# Designing a minibinder for an SMI1/KNR4 family protein

The target is a bacterial SMI1/KNR4 family protein.

Target sequence: MLSEKIKNYLIESRLYDDTADEAYQKVMSNLGIDLETPFAQFNLYTNAVTFTGNRAELYNVCWFAINSIYYEQMASMRSVFRLPEEYIPLDSFEGEGGFFYNRNTGEVLELTLGKVYEDFQQGRLKPQWPDFNTFLEWYFDLS

Starting binder: MKFQPYFISTKKYAFFIRLELKDGEFIIRGRAYDKEGLNEFRKERTARVNMTDEEFDDLEFQKRVVAKFVEKIIKEIEK

Folding the sequences together gives this model.
């Protein structure tokens, strides 16, 4: 479940919409993501295309899955970055770094080109956030 | 919608591209890296693009714009 802290922030910021689009629900199903997860609830119940916070602009993944080449981006990044298939991108990777959500564990990983990416390839890097609520609290500076 | 990001790979290069509406203008920016290791920056290019709002919302049109832009960057790298 999306935490009350995150939900209240979204409401106060006028980003929350308590009606879920059927097309957005289809995206979560296509990605194999349970609708009750914090990740799914965040993407289903927000009315923005992107969000501003720490680092890069964060996607509403449902919007990009429908209105962009998100699935092609995901496949390309997996191949080039040698990512396990459970990771999906949460942003454009434009600052030579970006966030990835692990669909199996709910963890969030930040990768950057260079040392961090090399550490990831060598198995020395672990996801920095244990769940999506914790990631969002950091991302929106709410901790 | 403010922007459309692209990650494009070719035989030799990887491209991080952003097509966006900024201050009333459509702008495309791209950075190219050697694909192996992703650790050598080769080229950055920014250009204005003549398009309509409807064309910006058209993914097939976007793809053609991005493809032309990528080709131009490759030609510049390989001169």

All structures and outcomes here come from computation, not from measurement.

## Trial 1: F3A + Y6W + E44I

The starting binder is the first reference, the design to beat. In its first strand, F3 rests on target T50 and F64, and Y6 on target I69, while E44 in strand 4 has no stable target contact. What affinity change is expected from F3A + Y6W + E44I?

None to speak of, so the reference stays. A3 only grazes target W63 and F64, W6 keeps the contact with target I69, and I44 stays off the interface. New contacts, such as binder F7 with target Q73, may offset the smaller side chain at position 3.

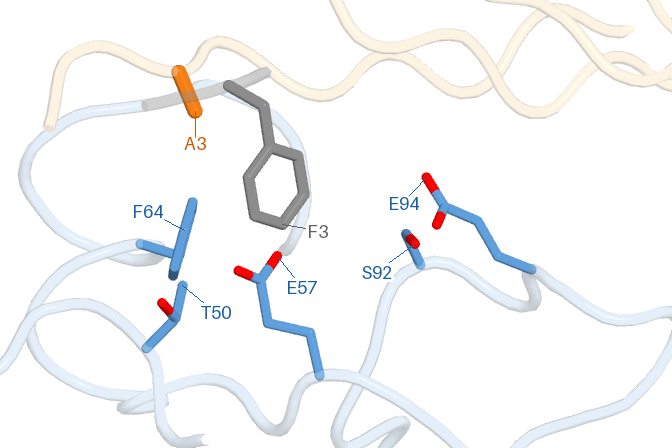
F3A near target T50 and F64, with the old side chain gray, the new one orange and target residues blue. The close-ups each come from a single predicted structure, whose polar contacts are dashed; a bond that most other predictions lack is treated as absent in the text.

## Trial 2: F3W + Y6H + F16Y

Binder F3 touches target T50 and F64, Y6 touches target I69, and F16 in strand 2 meets target F81 and F93. Is F3W + Y6H + F16Y predicted to strengthen binding?

No, it probably weakens it. The variant cannot be placed reliably, so contacts offer no explanation. A hydroxyl at position 16 may suit the target's phenylalanines poorly, but no substitution is tested alone.

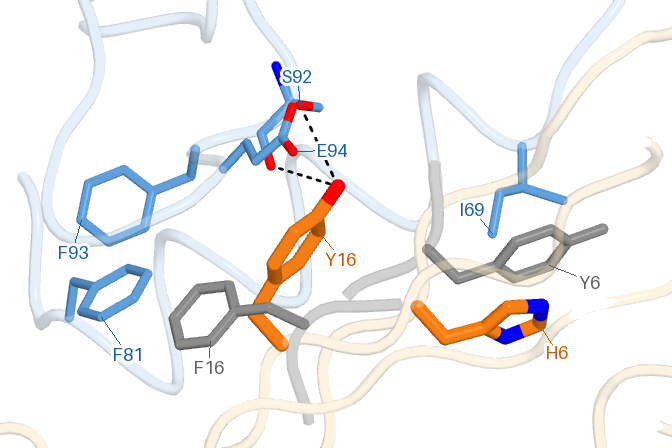
F16Y and Y6H with target I69, F81 and F93.

## Trial 3: S9Y + R18Y + R31T

Across the binder's first three strands, S9 brushes target S76 and V80, R18 forms salt bridges with target E57 and E94, and R31 pairs with target E96. Is weaker binding predicted for S9Y + R18Y + R31T?

No, comparable binding is predicted, and the reference is unchanged. Y9 leans on target S79, Y18 hydrogen-bonds to the backbone of target S92 and F93, and T31 loses contact. The salt bridges appear replaceable when other interactions fill in.

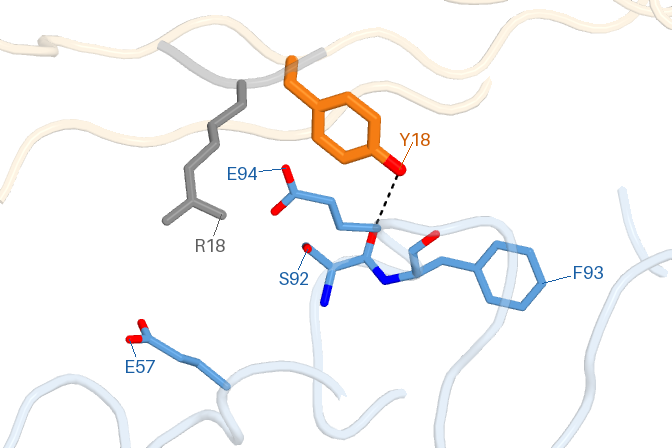
R18Y with target E57, S92, F93 and E94.

## Trial 4: F7S + F16Y + K63A

Binder F7 in strand 1 sits against target S76, M77, V80 and F81. Nearby, F16 meets target F81 and F93, while K63 in helix 2 pairs with target E72. How is F7S + F16Y + K63A expected to change affinity?

A decrease is predicted, with no dependable binding geometry. Serine cannot cover a hydrophobic patch as phenylalanine does, which is a plausible cause, though the other substitutions may contribute.

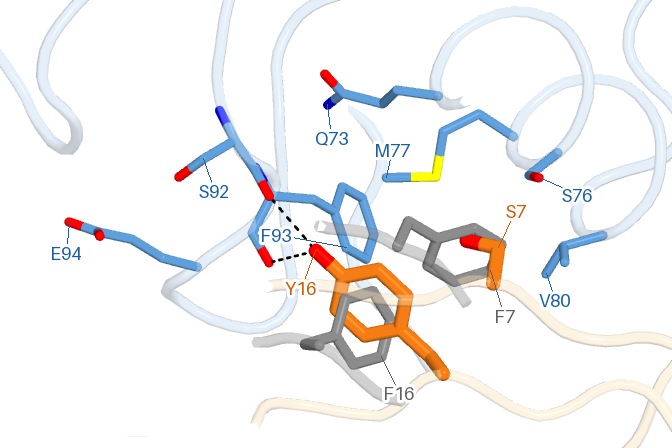
F7S and F16Y with target S76, M77, V80 and F93.

## Trial 5: P5W + L59S

Binder P5 in strand 1 nestles against target Y59, F64 and S92, and L59 in helix 2 lies on target N67 and S68. Is P5W + L59S expected to tighten binding?

No, it probably loosens it, and the modelled placement becomes uncertain. Tryptophan may be too large for the proline's site, while serine gives up leucine's nonpolar surface.

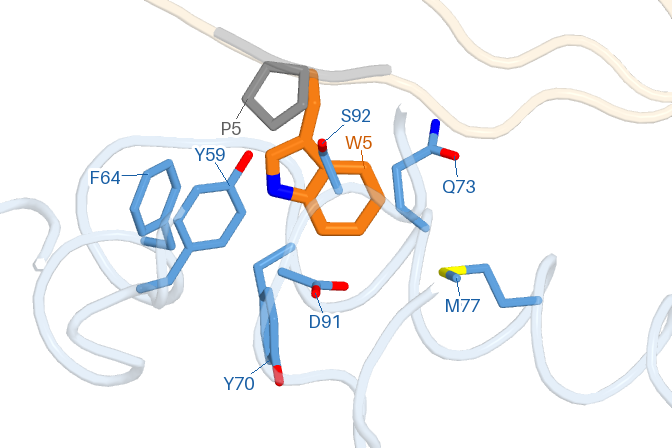
P5W among target Y59, F64 and S92.

## Trial 6: M1W + F7N + L38M

The binder's terminal M1 has no lasting target contact. F7 covers the patch around target M77, and loop residue L38 touches target V80, F81 and L113. Would one expect M1W + F7N + L38M to bind less well than the reference?

Yes, weaker binding is expected. No trustworthy complex emerges to show why, but this is another polar replacement for F7, consistent with that site preferring a hydrophobic ring.

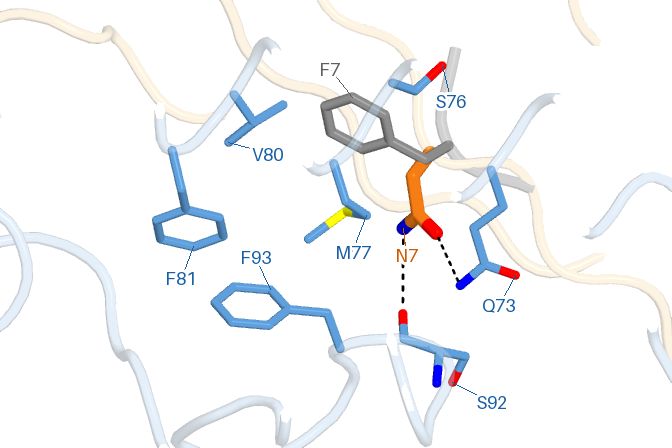
F7N facing target M77, V80, F81 and F93.

## Trial 7: M1L + F16I + E36R

Binder F16 lies against target F81 and F93, while loop residues M1 and E36 make no consistent target contact. What is the expected affinity change for M1L + F16I + E36R?

A large increase, and this variant becomes the reference. L1 reaches target V49, I16 settles against target F93 and E94, and R36 has no stable partner. The backbone of binder F7 also gains a hydrogen bond to target S76. Isoleucine may let the sheet seat better while keeping the site hydrophobic, although the credit cannot be divided among the substitutions.

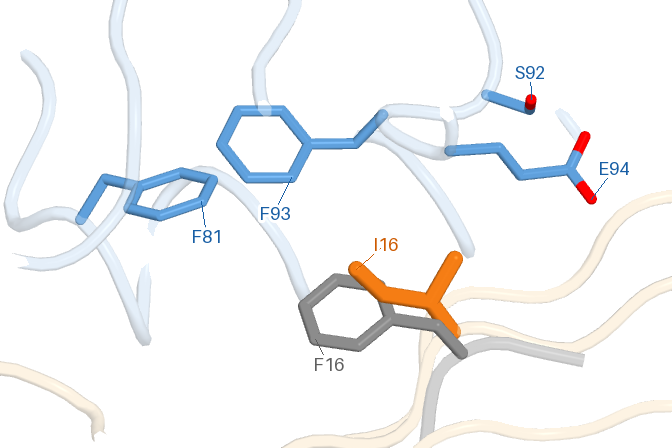
F16I beside target F81, F93 and E94.

## Trial 8: Q4T + P5L + Y33W

Binder Q4 in strand 1 hydrogen-bonds to the backbone of target N67 and touches target S68. P5 fits against target Y59, F64 and S92, and Y33 in strand 3 meets target L113. Is Q4T + P5L + Y33W predicted to strengthen binding?

No, it probably weakens it greatly, leaving no well-defined complex. Both larger replacements for P5 accompany losses, suggesting that proline's compact shape or backbone constraint matters, though neither is tried alone.

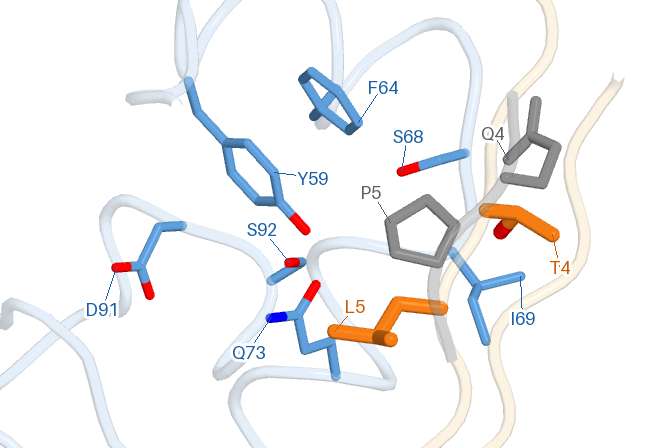
P5L and Q4T with target Y59, F64, S68 and S92.

## Trial 9: Q4M + I16F + R64K

Binder Q4 engages target N67 and S68, I16 touches target F93 and E94, and R64 in helix 2 is off the interface. Is poorer binding expected from Q4M + I16F + R64K?

No, similar binding is expected, and the reference stands. M4 trades the hydrogen bond for packing against target W63 and S68, F16 touches target F93, and K64 finds no partner. Restoring F16 has no net cost in this company, which cautions against crediting trial 7 to isoleucine alone.

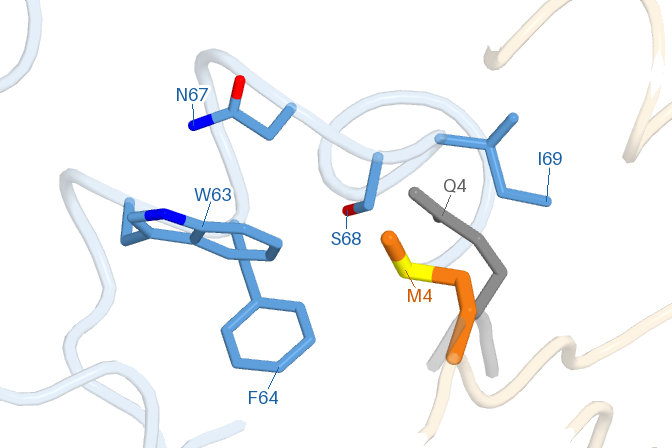
Q4M near target W63, N67 and S68.

## Trial 10: F3L + L38D

In the current reference, binder F3 rests on target F64, and L38 only skims target L113, G114 and E118. What should F3L + L38D do to predicted affinity?

It lowers it sharply, and the binder has no reliable placement. Since alanine at position 3 is tolerated in trial 1, suspicion falls on D38. Its charge may be unwelcome near hydrophobic target L113 and acidic target E118.

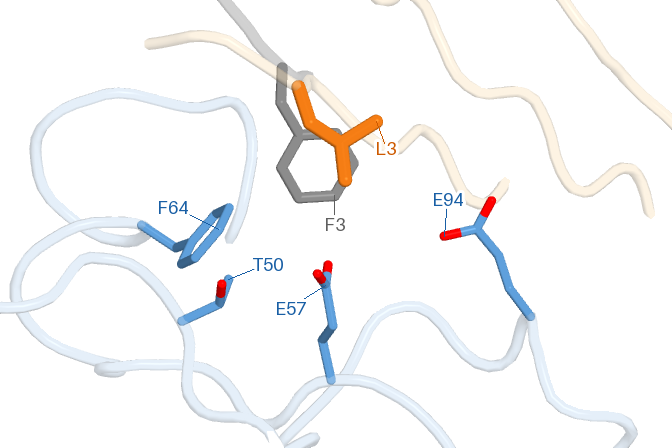
F3L near target T50 and F64, with the variant laid onto the earlier design's pose.

## Trial 11: L1P + S9A

Binder L1 touches target V49, and S9 makes glancing contact with target V80. Is L1P + S9A predicted to improve binding?

Yes, and both substitutions enter the reference. P1 keeps the contact with target V49, and A9 rests on target S76. Binder G37 gains a backbone-to-backbone hydrogen bond with target V80, although binder R36 now sits near the like charge of target R82. A small nonpolar residue at position 9 may fit the target helix more snugly, but the proline could also contribute.

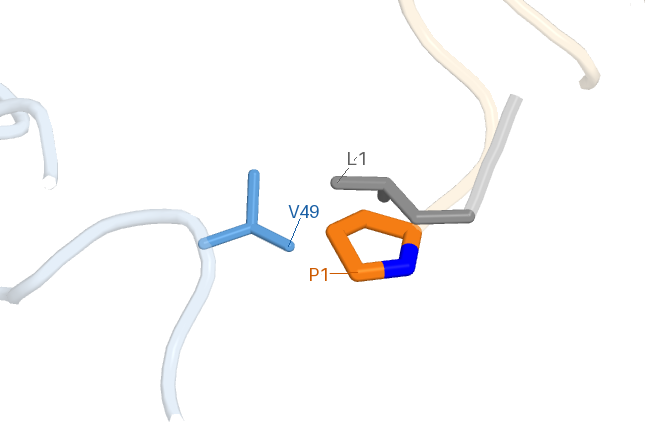
L1P beside target V49.

## Trial 12: F3A + Y6W + G37K

Binder F3 contacts target T50 and F64, Y6 contacts target I69, and loop residue G37 holds its backbone hydrogen bond to target V80. Would one expect F3A + Y6W + G37K to bind less well?

Yes, weaker binding is expected. W6 stays on target I69, but A3 and K37 have no stable target contacts. F3A and Y6W also appear in the neutral trial 1, so G37K is the likelier cause, albeit on a different reference. Glycine may permit a loop shape that lysine disfavors.

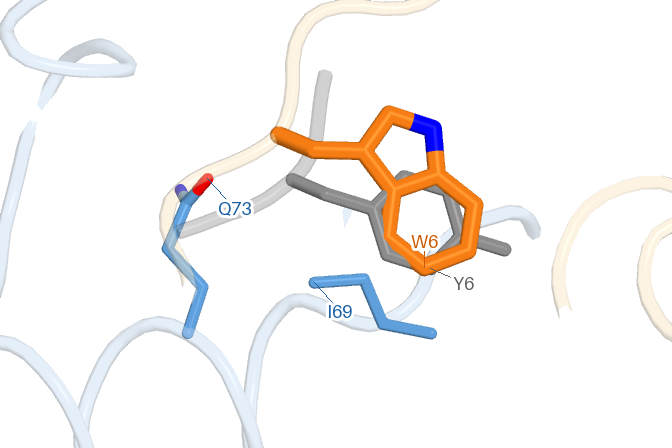
Y6W with target I69 and Q73.

## Trial 13: Q4M + R36E

Binder Q4 engages target N67 and S68, while R36 lies close to positively charged target R82. What affinity change is expected from Q4M + R36E?

A large decrease. M4 touches target S68, but E36 hardly reaches target R82 and forms no salt bridge. The binder shifts, taking P1 off target V49 and F3 off target T50 and F64. Because Q4M is tolerated in trial 9, the charge reversal is the stronger suspect, though local charge pairing does not explain the loss.

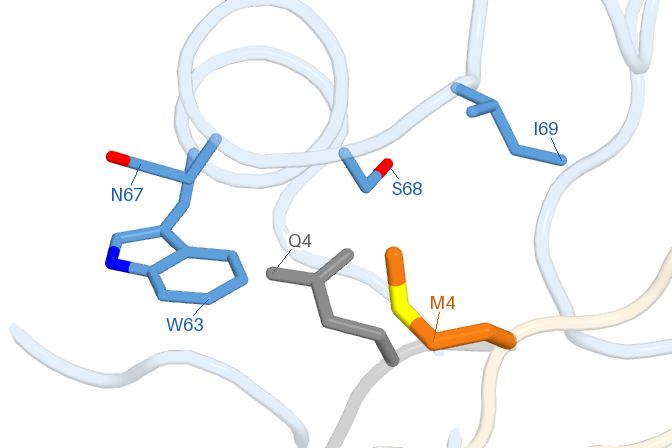
Q4M with target W63, N67, S68 and I69.

## Trial 14: Q4M + K63Q

Binder Q4 bonds to the backbone of target N67, and K63 lies along target I69 while forming a salt bridge with target E72. Is Q4M + K63Q predicted to strengthen binding?

No, it probably weakens it considerably. Q63 barely reaches target E72, and the binder moves, placing M4 among target Y59, F64, S68, I69, Y70 and Q73. Binder P1 and F3 lose contacts, so richer packing at one residue need not mean a better interface. The lysine may help hold the binder's orientation.

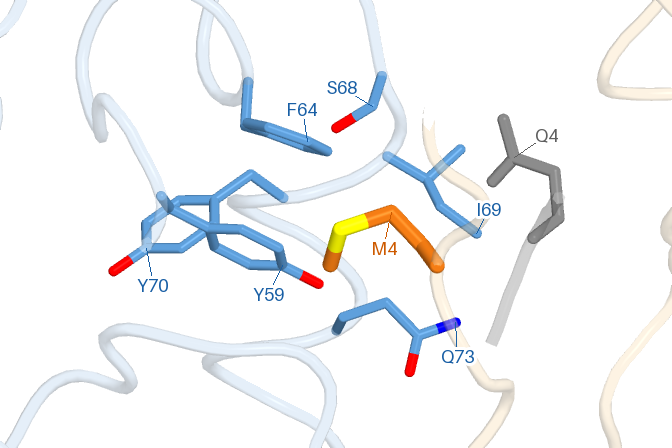
Q4M among target Y59, F64, I69 and Y70, with the old binder laid onto the new pose.

## Trial 15: Q4M + Y6F + I16F

Binder Q4 meets target N67 and S68, Y6 meets target I69, and I16 meets target F93 and E94. Is weaker binding predicted for Q4M + Y6F + I16F?

Yes, a loss is predicted. M4 touches target W63 and S68, F6 stays on target I69, and F16 lies against target F81 and F93. Elsewhere, binder P1, F3 and F7 lose target V49, F64 and Q73, respectively. Q4M and I16F are tolerated together in trial 9, so the missing tyrosine hydroxyl or the changed reference may make the difference.

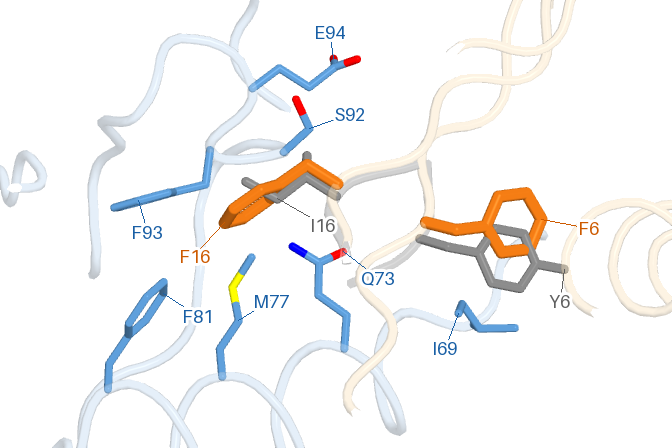
I16F and Y6F with target I69, F81 and F93.

## Trial 16: F7V + R31M + L38E

Binder F7 and L38 now share a hydrophobic patch that includes target V80, F81 and F93, and R31 pairs with target E96. How is affinity expected to respond to F7V + R31M + L38E?

A steep drop is predicted, with no credible docking arrangement. Valine probably underfills the site, while glutamate brings a charge to a nonpolar surface. Losing R31 seems less important, given trial 3.

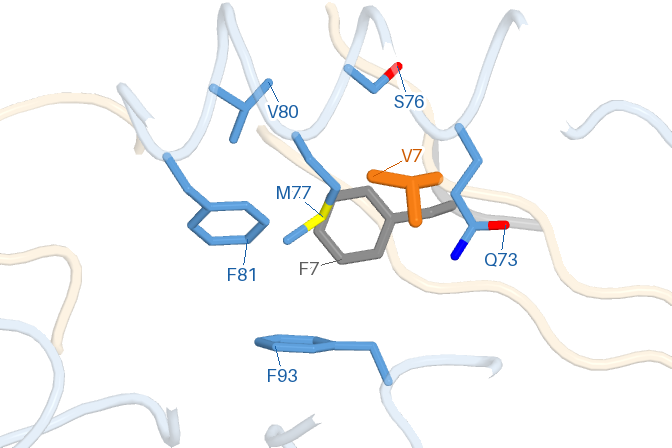
F7V facing target M77, V80, F81 and F93.

## Trial 17: R31Y + K35I + L59S

Binder R31 forms a salt bridge with target E96, loop residue K35 brushes target S79 and V80, and L59 rests on target S68 and I69. Is R31Y + K35I + L59S expected to tighten binding?

No, it probably loosens it greatly. I35 settles on target V80, but Y31 only grazes target E94, and S59 scarcely meets target I69. L59S also accompanies the loss in trial 5, hinting that leucine braces helix 2 against the target.

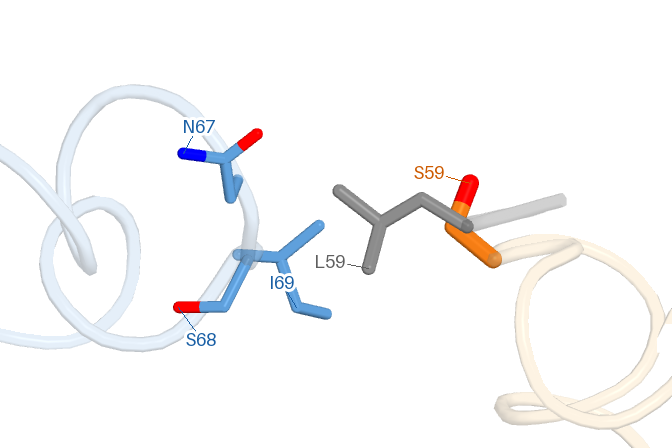
L59S beside target N67, S68 and I69.

## Trial 18: P1Y + R18K + K63Y

Binder P1 touches target V49, R18 bridges target E57 and E94, and K63 contacts target I69 and E72. Would one expect P1Y + R18K + K63Y to bind less well than the reference?

Yes, much weaker binding is expected, and the binder changes position. Y1 lies on target E57, K18 keeps only target E94, and Y63 leaves the interface. Lysine may span the glutamates less well than arginine, but trial 3 shows that those bridges are replaceable, so losing K63 may matter as much.

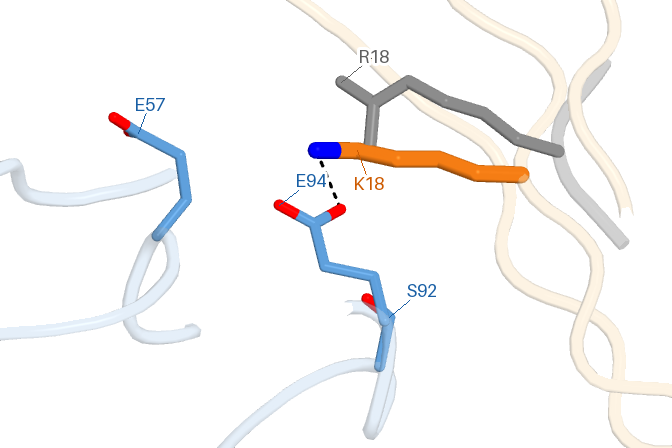
R18K with target E57, S92 and E94.

## Trial 19: Q4M + V70I + I73V

Binder Q4 engages target N67 and S68, while binder V70 and I73 in helix 2 are off the interface. What is the expected affinity change for Q4M + V70I + I73V?

An increase, and all three substitutions are kept. M4 lies against target W63 and S68, and binder I70 and V73 remain out of contact. Binder I8 gains target I69, and the A9 backbone hydrogen-bonds to target S76, while K63 loses its salt bridge. Methionine suits an aromatic neighbor, yet no earlier Q4M variant improves on its reference. The helix substitutions may therefore help by adjusting the binder's internal packing.

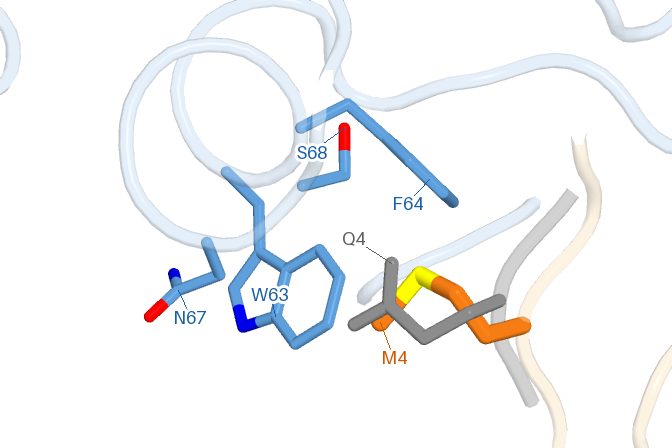
Q4M with target W63, F64, N67 and S68.

## What this target wants from a binder

The best design comes from trial 19. It carries M1P + Q4M + S9A + F16I + E36R + V70I + I73V and is predicted to bind far better than the start, with a confidently modelled interface.

Final binder: PKFMPYFIATKKYAFIIRLELKDGEFIIRGRAYDKRGLNEFRKERTARVNMTDEEFDDLEFQKRVVAKFIEKVIKEIEK

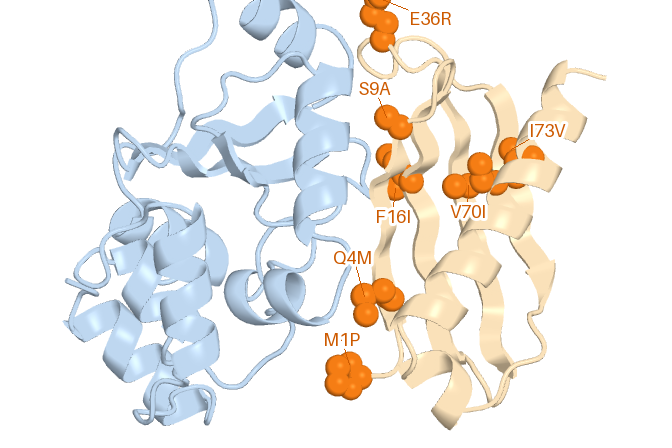
The final complex, with the target pale blue, the binder pale orange and side chains that differ from the start as orange spheres.

The predictions favor a hydrophobic center, with binder F7 and L38 covering target V80, F81 and F93, and I16 alongside. Strand 1 extends the interface with compact P5 against target Y59, F64 and S92, Y6 on target I69, and small A9 on target S76. Methionine at binder position 4 can reach target W63, but its value depends on context.

Around this center, the favored binder keeps G37 for its backbone bond to target V80, nonpolar L59 and long-chained K63 against target S68 and I69, and R18 beside target E57 and E94. Individual salt bridges and the ring of binder F3 look more negotiable.

The predictions argue against small or polar residues at binder position 7, larger ones at 5, acidic ones at 36 or 38, serine at 59, and replacing G37 or K63. Because every trial combines substitutions, these preferences are inferences from the pattern of results.